# A minibinder against a Parcubacteria Nudix hydrolase domain

The surface this binder covers is an exposed strand of the target and the loops and helix around it, where hydrophobic side chains lie among lysines and glutamates. The target is a Nudix hydrolase domain-containing protein from the Parcubacteria group, and the binder is a 70-residue minibinder. All structures here are computer models, and every outcome is a prediction made by scoring them, with nothing measured.

Target sequence: MDNRSLNMKILNKKIVYKGRYLKVIKKEFLTKTGKKRFWEYVKRKNAVVIFPLTKKKEVILERIYRLPIDSFDVELPAGLLDKKGETPREAAKRELLEETGYFAKKLILVFKKPLDPAVLSNELFCFFAPDVELKRKAKTEDTEEIEVLKVPLKKLVDFLLRPPKNTKVDIKILSFLPILKNKKLI

Starting binder sequence: MKGYEFSMARDPDSLSIAFRTPDGVEYTIVVPASRDAEAELYRRFRRVLRDAGYPDDEILAVFRAQLRKV

Structure prediction before any mutation:
Amino acid sequence: MDNRSLNMKILNKKIVYKGRYLKVIKKEFLTKTGKKRFWEYVKRKNAVVIFPLTKKKEVILERIYRLPIDSFDVELPAGLLDKKGETPREAAKRELLEETGYFAKKLILVFKKPLDPAVLSNELFCFFAPDVELKRKAKTEDTEEIEVLKVPLKKLVDFLLRPPKNTKVDIKILSFLPILKNKKLI
Amino acid sequence: MKGYEFSMARDPDSLSIAFRTPDGVEYTIVVPASRDAEAELYRRFRRVLRDAGYPDDEILAVFRAQLRKV
Repeated sequence: MDNRSLNMKILNKKIVYKGRYLKVIKKEFLTKTGKKRFWEYVKRKNAVVIFPLTKKKEVILERIYRLPIDSFDVELPAGLLDKKGETPREAAKRELLEETGYFAKKLILVFKKPLDPAVLSNELFCFFAPDVELKRKAKTEDTEEIEVLKVPLKKLVDFLLRPPKNTKVDIKILSFLPILKNKKLI
Repeated sequence: MKGYEFSMARDPDSLSIAFRTPDGVEYTIVVPASRDAEAELYRRFRRVLRDAGYPDDEILAVFRAQLRKV
């Protein structure tokens, strides 16, 4: 579909909520038939996500409590691109080390994609990190309780489909697998 | 706890416990060093193992055994 075939005209966009950590934006537009409609979304910085694999073929994950869903969640190490002058590659290396204690000598950008474009304005820089090594203890904020997991790659899908009790699983972990296999990185 | 492997480490700025389940998944929990570090580490360790179905007396016994090693 040609992008110039859009049948809506943007009228304005305004901040309808400005919190300490997020902004909600309302875009108003005119439909092809002249009706005034709007779409609400969260403006959010881009982020990095890291799929870290040890030499023993174990994936480094985090189990962290997530207030928005009132549950523990198993996730890949990740962080916002919120430091001036820091590249996505630098942020990925730093976030992995800080959150898990693992160091990546090599980071491969495997894809950059929208996270949830119906609601969020941001994209993710998705890295693969082979041969990560434990170099120091993880550091976390006082408000975070993170368990660092090592999950054998061969058991990853089974673990994600049948997680521990009181634990949900972030969908992004599974999204890496077909791409990494296609690129012959796993 | 049959098939589990445990290890604990006391460092100048942290206390940590790692354990590997019979199906090969390893958990690591790290808390900052403080007078409350042992209690906080136990609270988090217990939470995971209670969710796995183990009784409190068994969880506490394992934790105390690891604590004596460090």

In the starting model, the binder's third strand pairs with the target strand, with backbone hydrogen bonds from binder E26 to target K150 and from binder T28 to target V148. The binder's first helix lies alongside, presenting R43, R44, R47 and D51 to a charged patch that includes target E145, E147 and R63.

Each variant is made from the best design so far, called the reference, and compared with it. Mutations are always in the binder.

1. The variant combines M8I in the first strand, E40D in the first helix and Y54Q in a loop. M8 and Y54 have no steady contact with the target, while E40 sits near the like-charged target E145. It scores above the starting design and becomes the reference. None of the new side chains holds a target contact, but binder D51 gains a backbone hydrogen bond with target K165. The shorter aspartate may ease repulsion from E145, although the three mutations cannot be separated.

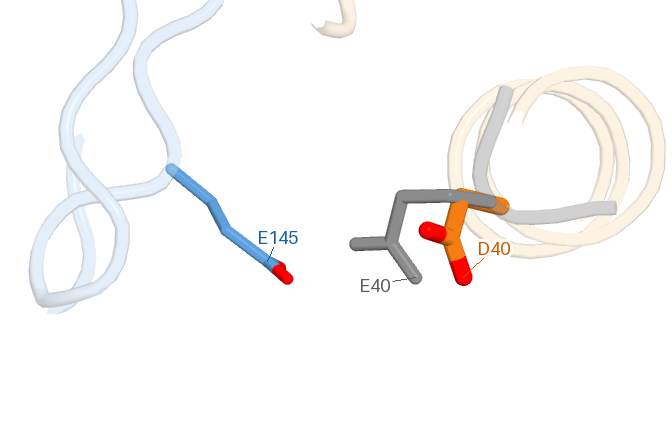
E40D is shown with target E145; in the close-ups, the old side chain is gray, the new one orange and target residues blue. Dashes in these pictures mark polar contacts in a single prediction; a bond that most other predictions lack is treated as absent in the text.

2. D56E and I59V alter the second helix, where neither original residue has a lasting target contact. The pair scores above the reference and is carried forward. The new residues also stay off the target, while binder D51 trades its packing against target N166 for packing against target R63. Any benefit is probably indirect, and the contacts do not explain it.

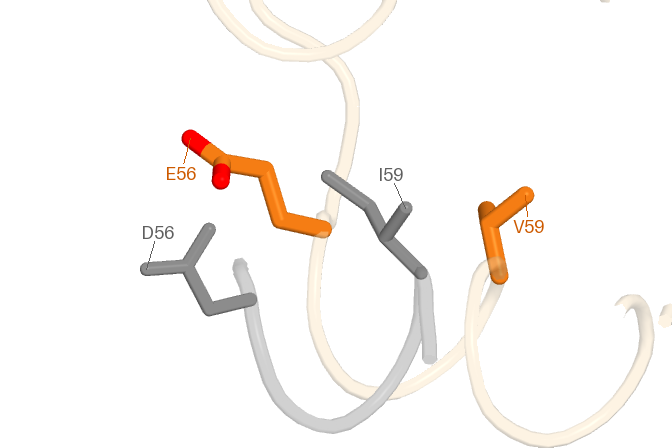
D56E and I59V are shown with the old binder laid onto the new pose and no target residue near enough to draw.

3. S7A removes a hydroxyl from a first-strand residue that makes no steady contact with the target. The variant scores about level with the reference, which stays. Alanine makes no contact either, so the interface appears to have little use for this side chain.

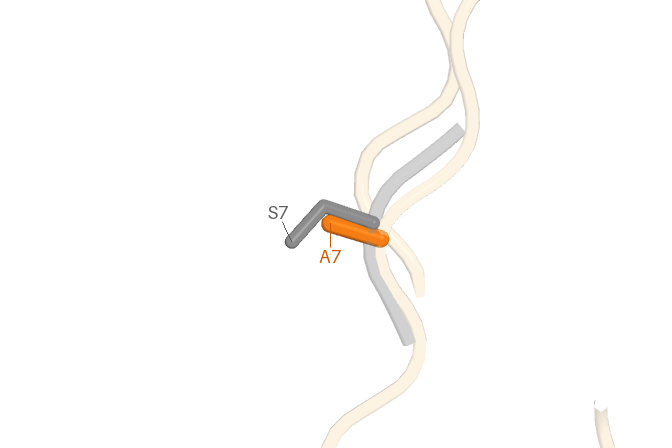
S7A is shown with no target residue near enough to draw.

4. A9W enlarges a first-strand residue that only grazes target K137. With it comes E26Q, at a glutamate that packs against target K150 and forms both a salt bridge and a backbone hydrogen bond with it. The score is essentially unchanged, and neither mutation is kept. W9 finds no steady partner, and Q26 keeps the packing and backbone bond but loses the salt bridge. That bridge may be dispensable, or its loss may be offset by bridges that appear from binder D13 to target K137 and from binder R20 to target E58.

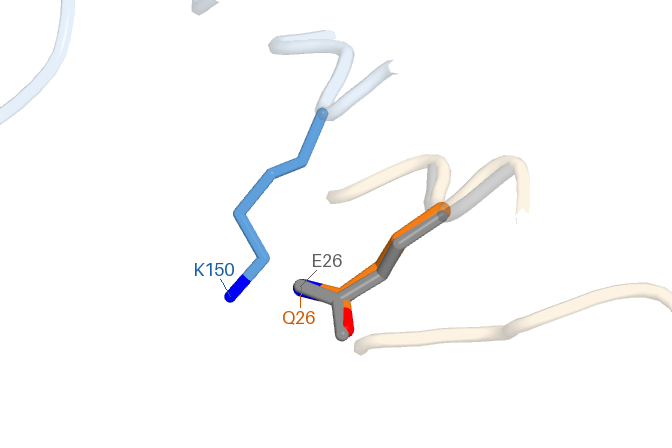
E26Q is shown with target K150.

5. E26S, Y27F and R44I arrive together. E26 pairs with target K150, and Y27 packs against target L149. R44, in the first helix, lies against target E145 and hydrogen-bonds to the backbone of target I146. This variant scores far below the reference. Packing persists at all three positions, but the K150 salt bridge and the I146 hydrogen bond are gone. Isoleucine has no side-chain donor to replace arginine's, which is a plausible cost, though the serine or the missing tyrosine hydroxyl could contribute.

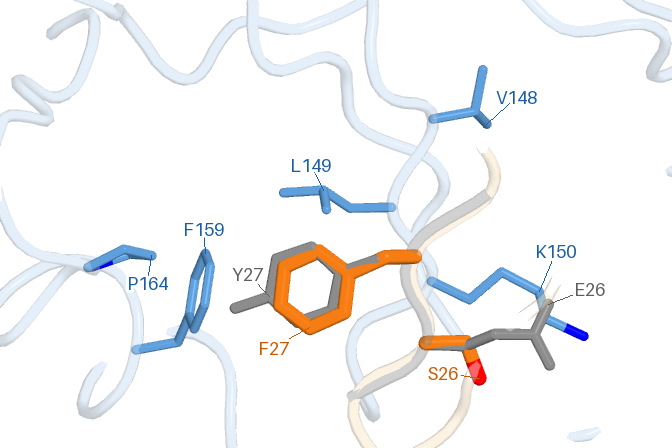
E26S and Y27F are shown with target V148, L149, K150, F159 and P164.

6. A9V changes the alanine at the fringe of target K137, and Y27S replaces the ring resting on target L149. The result falls far below the reference. The model no longer places the binder with confidence, so no new contacts can be read. Since a variant carrying tryptophan at position 9 held its score, suspicion falls mainly on the loss of the ring, which serine is too small and polar to replace.

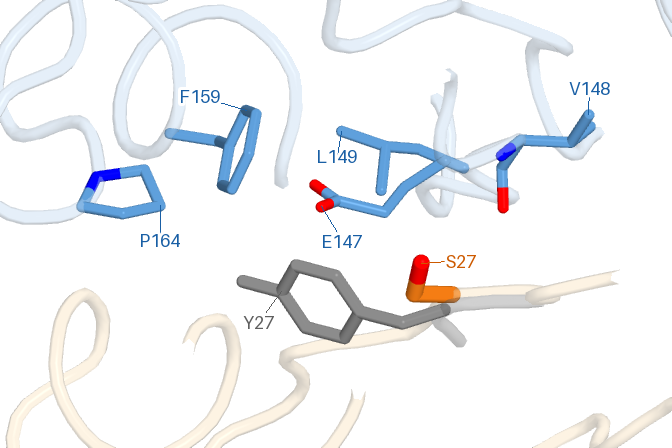
Y27S is shown with the variant laid onto the earlier design's pose, among target E147, V148, L149, F159 and P164.

7. E38D shortens an acidic residue in the first helix that has no stable contact with the target. It scores on a par with the reference and is not retained. D38 is likewise out of contact. The salt bridge from binder R20 to target E58 appears again without lifting the score, which suggests that it counts for little.

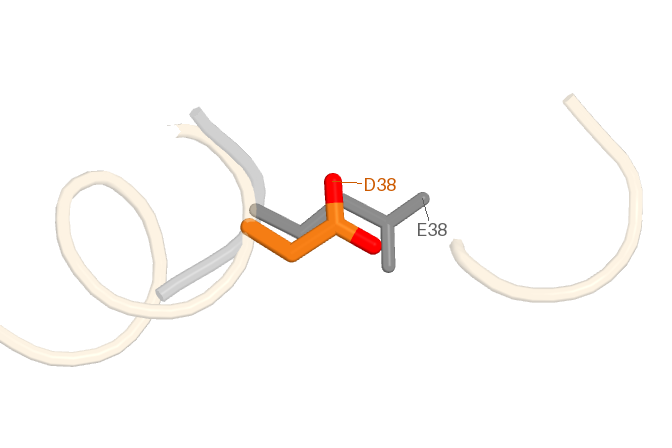
E38D is shown with no target residue near enough to draw.

8. G24S adds a side chain at the start of the third strand, where glycine brushes target K150, P152 and K155. The score barely moves, and the reference stands. Serine packs against P152, so there seems to be room for a small residue, but the added contact brings no clear predicted gain.

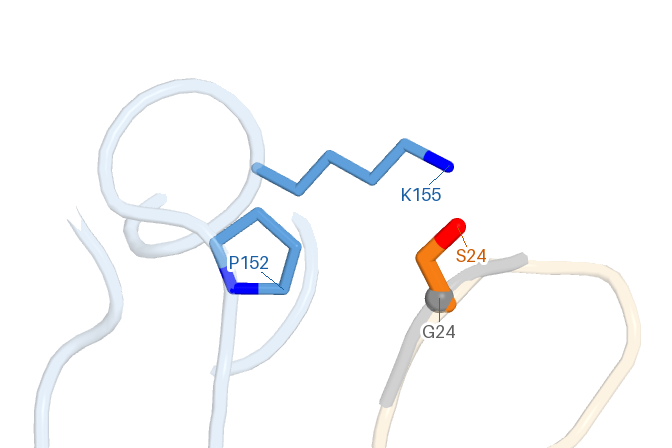
G24S is shown with target P152 and K155.

9. Y27T and R44H replace the tyrosine on target L149 and the arginine that contacts target E145 and the I146 backbone. Together they score far below the reference. T27 still touches L149, H44 still touches E145, and binder R20 bridges to target E58, but the I146 hydrogen bond is lost. Histidine probably lacks the reach to make it, and threonine offers less surface than a ring. Either could account for the drop.

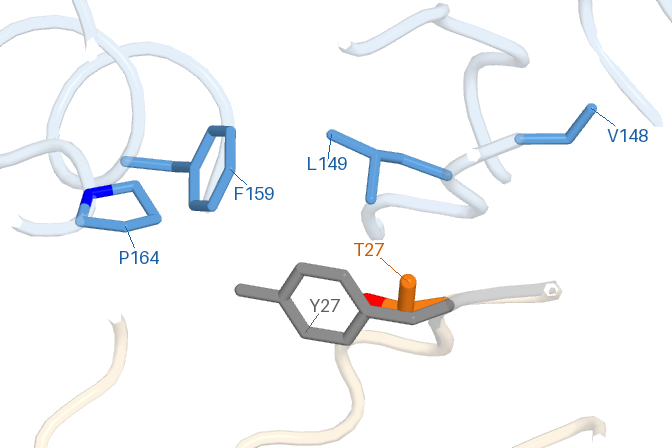
Y27T is shown with target V148, L149, F159 and P164.

10. E26R reverses the charge facing target K150, while R44K puts a different positive residue at the position that bonds to target I146. The variant lands far below the reference. R26 keeps the backbone bond and packing but sets a positive charge beside K150. K44 only skims target E144 and E145 and loses the I146 bond. Repulsion is a likely cost at position 26, and at position 44 charge alone does not seem to reproduce the contacts of arginine's broad guanidinium group.

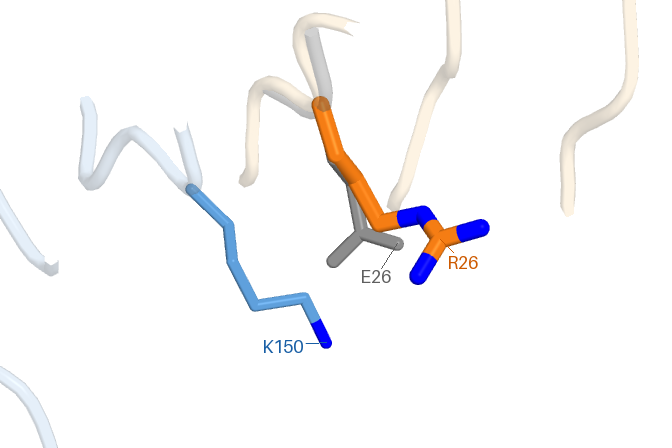
E26R is shown with target K150.

11. S16D changes a second-strand serine that hydrogen-bonds to target K137. There is no real difference in score, so serine stays. Aspartate packs against K137 and forms a salt bridge with it. The exchange may be roughly even because charged groups give up favorable contacts with water when they pair.

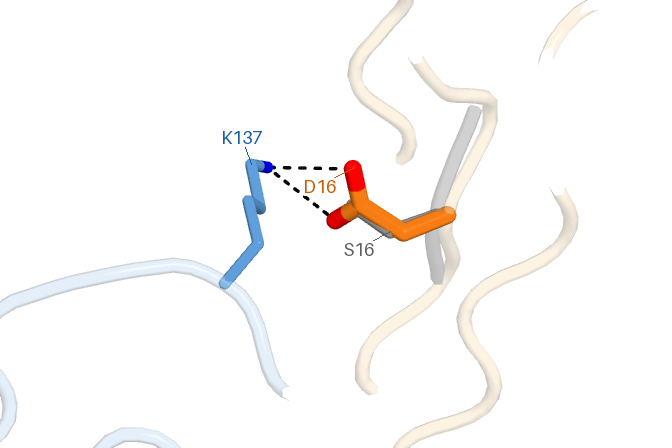
S16D is shown with target K137.

12. R44N and R50K both lie in the first helix. R44 engages target E145 and I146, whereas R50 has only a glancing contact with target K165. This pair scores far below the reference. N44 hardly reaches E145 and makes no bond to I146, K50 has no steady contact, and the bridge from binder R20 to target E58 returns. Because R50 touches so little, shortening R44 is the likelier cause.

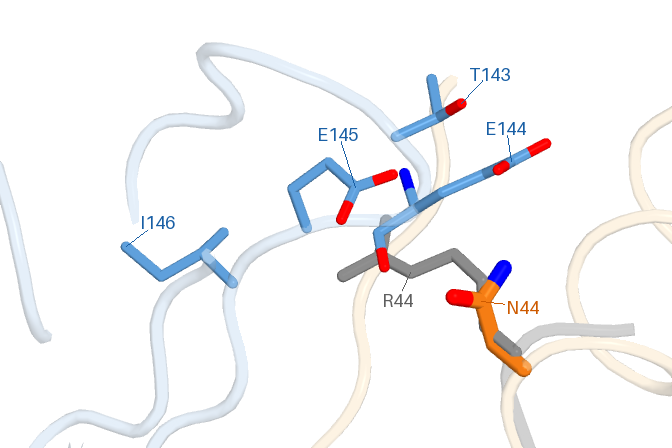
R44N is shown with target T143, E144, E145 and I146.

13. The mutations are S16E, G24W and A52M. S16 hydrogen-bonds to target K137, G24 lightly touches target K150, P152 and K155, and A52 in the first helix just reaches target P164. The combination scores far below the reference. E16 forms a salt bridge with K137, W24 packs against P152, M52 packs against P164, and binder R47 is no longer close to the like-charged target R63. These contacts look favorable and do not explain the result. Bulk in place of glycine or alanine may strain the binder or its fit.

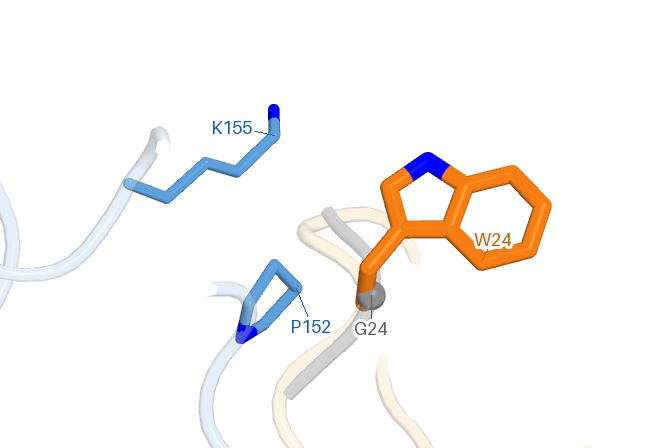
G24W is shown with target P152 and K155.

14. R20S removes a second-strand positive charge near target K150, and E26D shortens the glutamate that bridges to the same lysine. The variant scores below the reference. S20 has no steady contact. D26 retains the backbone bond, packing and salt bridge, but now lies near the acidic target E58. That repulsion, with R20 no longer there to balance it, is a possible cause.

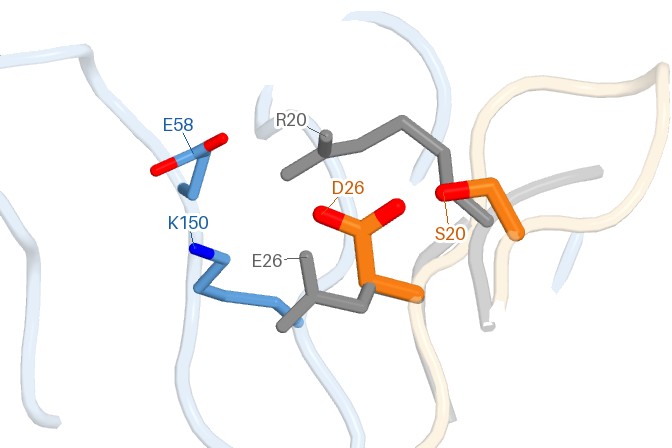
E26D and R20S are shown with target E58 and K150.

15. T28Y changes the residue whose backbone pairs with target V148, and V48R replaces a first-helix valine packed against target E147. The score drops far below the reference, and the model finds no reliable placement for the binder. Arginine might seem a good partner for E147, but both mutations add considerable bulk where the chains already meet. Crowding is a reasonable guess, with neither mutation singled out.

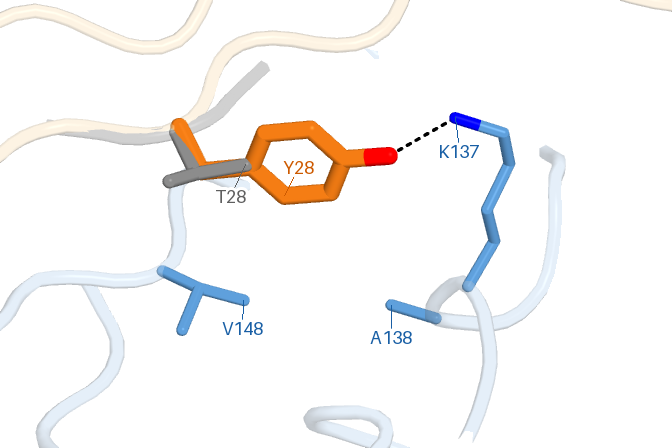
T28Y is shown with target K137, A138 and V148.

16. E26R now appears alone, replacing the salt-bridge partner of target K150. It scores below the reference. Backbone pairing and packing survive, so the likely cost is the switch from attraction to repulsion. Variant 10 carries the same mutation and falls further, which points to an additional penalty from R44K.

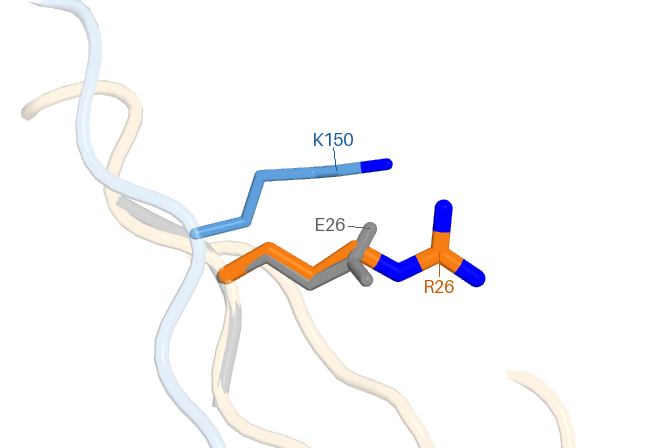
E26R is shown with target K150.

17. S14T, V25T and R47K are combined. S14 in the second strand grazes target K137, and V25 in the third packs against target V151 and F159. R47 in the first helix rests on target F72 and bridges to target E145 and E147, despite lying near target R63. The variant scores far below the reference. T14 still only grazes K137, T25 makes merely faint contacts, and K47 keeps just the E145 bridge. A hydroxyl probably suits the hydrophobic patch poorly, and lysine lacks the flat, branched tip that can serve an aromatic ring and neighboring acids at once. Their shares in the loss are unknown.

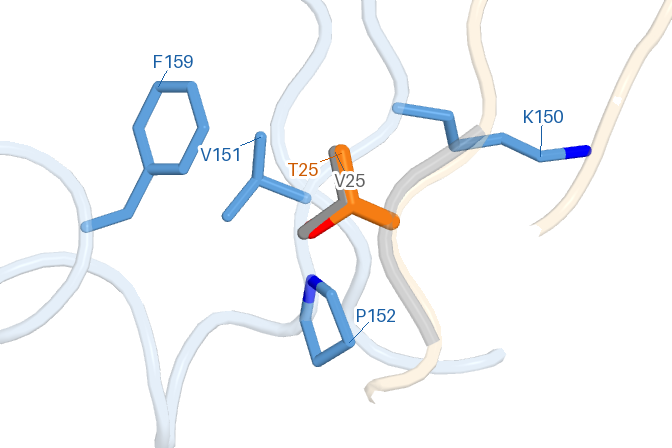
V25T is shown with target K150, V151, P152 and F159.

18. L49V trims a first-helix leucine that has no steady contact with the target. It scores above the reference and replaces it. Valine stays off the target too, so the contacts offer no explanation, though a change in the binder's internal packing is possible.

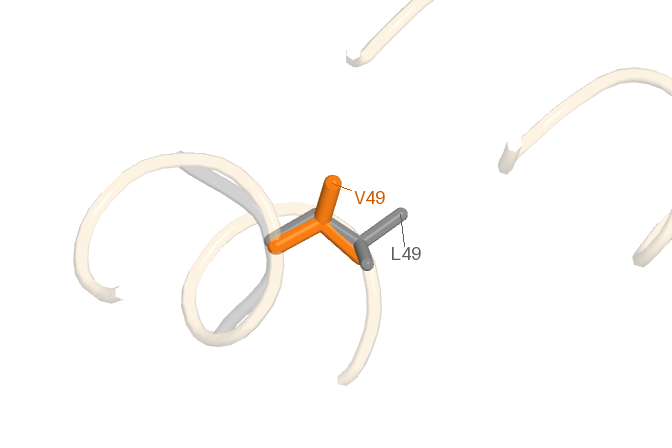
L49V is shown with no target residue near enough to draw.

Variant 18 is the best design overall. It carries M8I, E40D, L49V, Y54Q, D56E and I59V, scores far above the start, and has a confidently predicted interface.

Final binder sequence: MKGYEFSIARDPDSLSIAFRTPDGVEYTIVVPASRDAEADLYRRFRRVVRDAGQPEDEVLAVFRAQLRKV

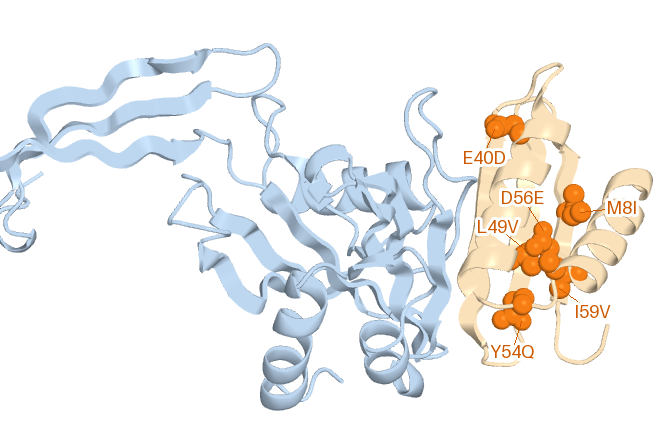
The final complex is shown with the target pale blue, the binder pale orange and side chains that differ from the start as orange spheres.

For this target, the predictions favor a binder that pairs its backbone with target V148 and K150 and supports that pairing with well-fitted side chains. On the binder's strand, this means hydrophobic V25 against target V151 and F159, tyrosine at 27 against target L149, and a compact T28. Binder position 26 suits glutamate opposite target K150, and glutamine appears tolerable. At binder position 16, serine and aspartate serve target K137 about equally.

On the binder's helix, the predictions favor arginine at 44, which reaches the target I146 backbone, and at 47, which spans target F72, E145 and E147. Every variant that replaces either scores far lower, though always with other mutations present. The best model also keeps binder R43 paired with target E145, a small hydrophobic V48 against target E147, and D51 engaging target R63, K165 and N166.

The clearest thing to avoid is a positive charge at binder position 26. Combined mutations also argue against small polar residues at 25 and 27, substitutes for the arginines at 44 and 47, and bulky residues at 24, 28, 48 and 52. All the retained mutations lie at positions left without steady target contact, so the predictions favor preserving the central contacts and tuning the residues around them.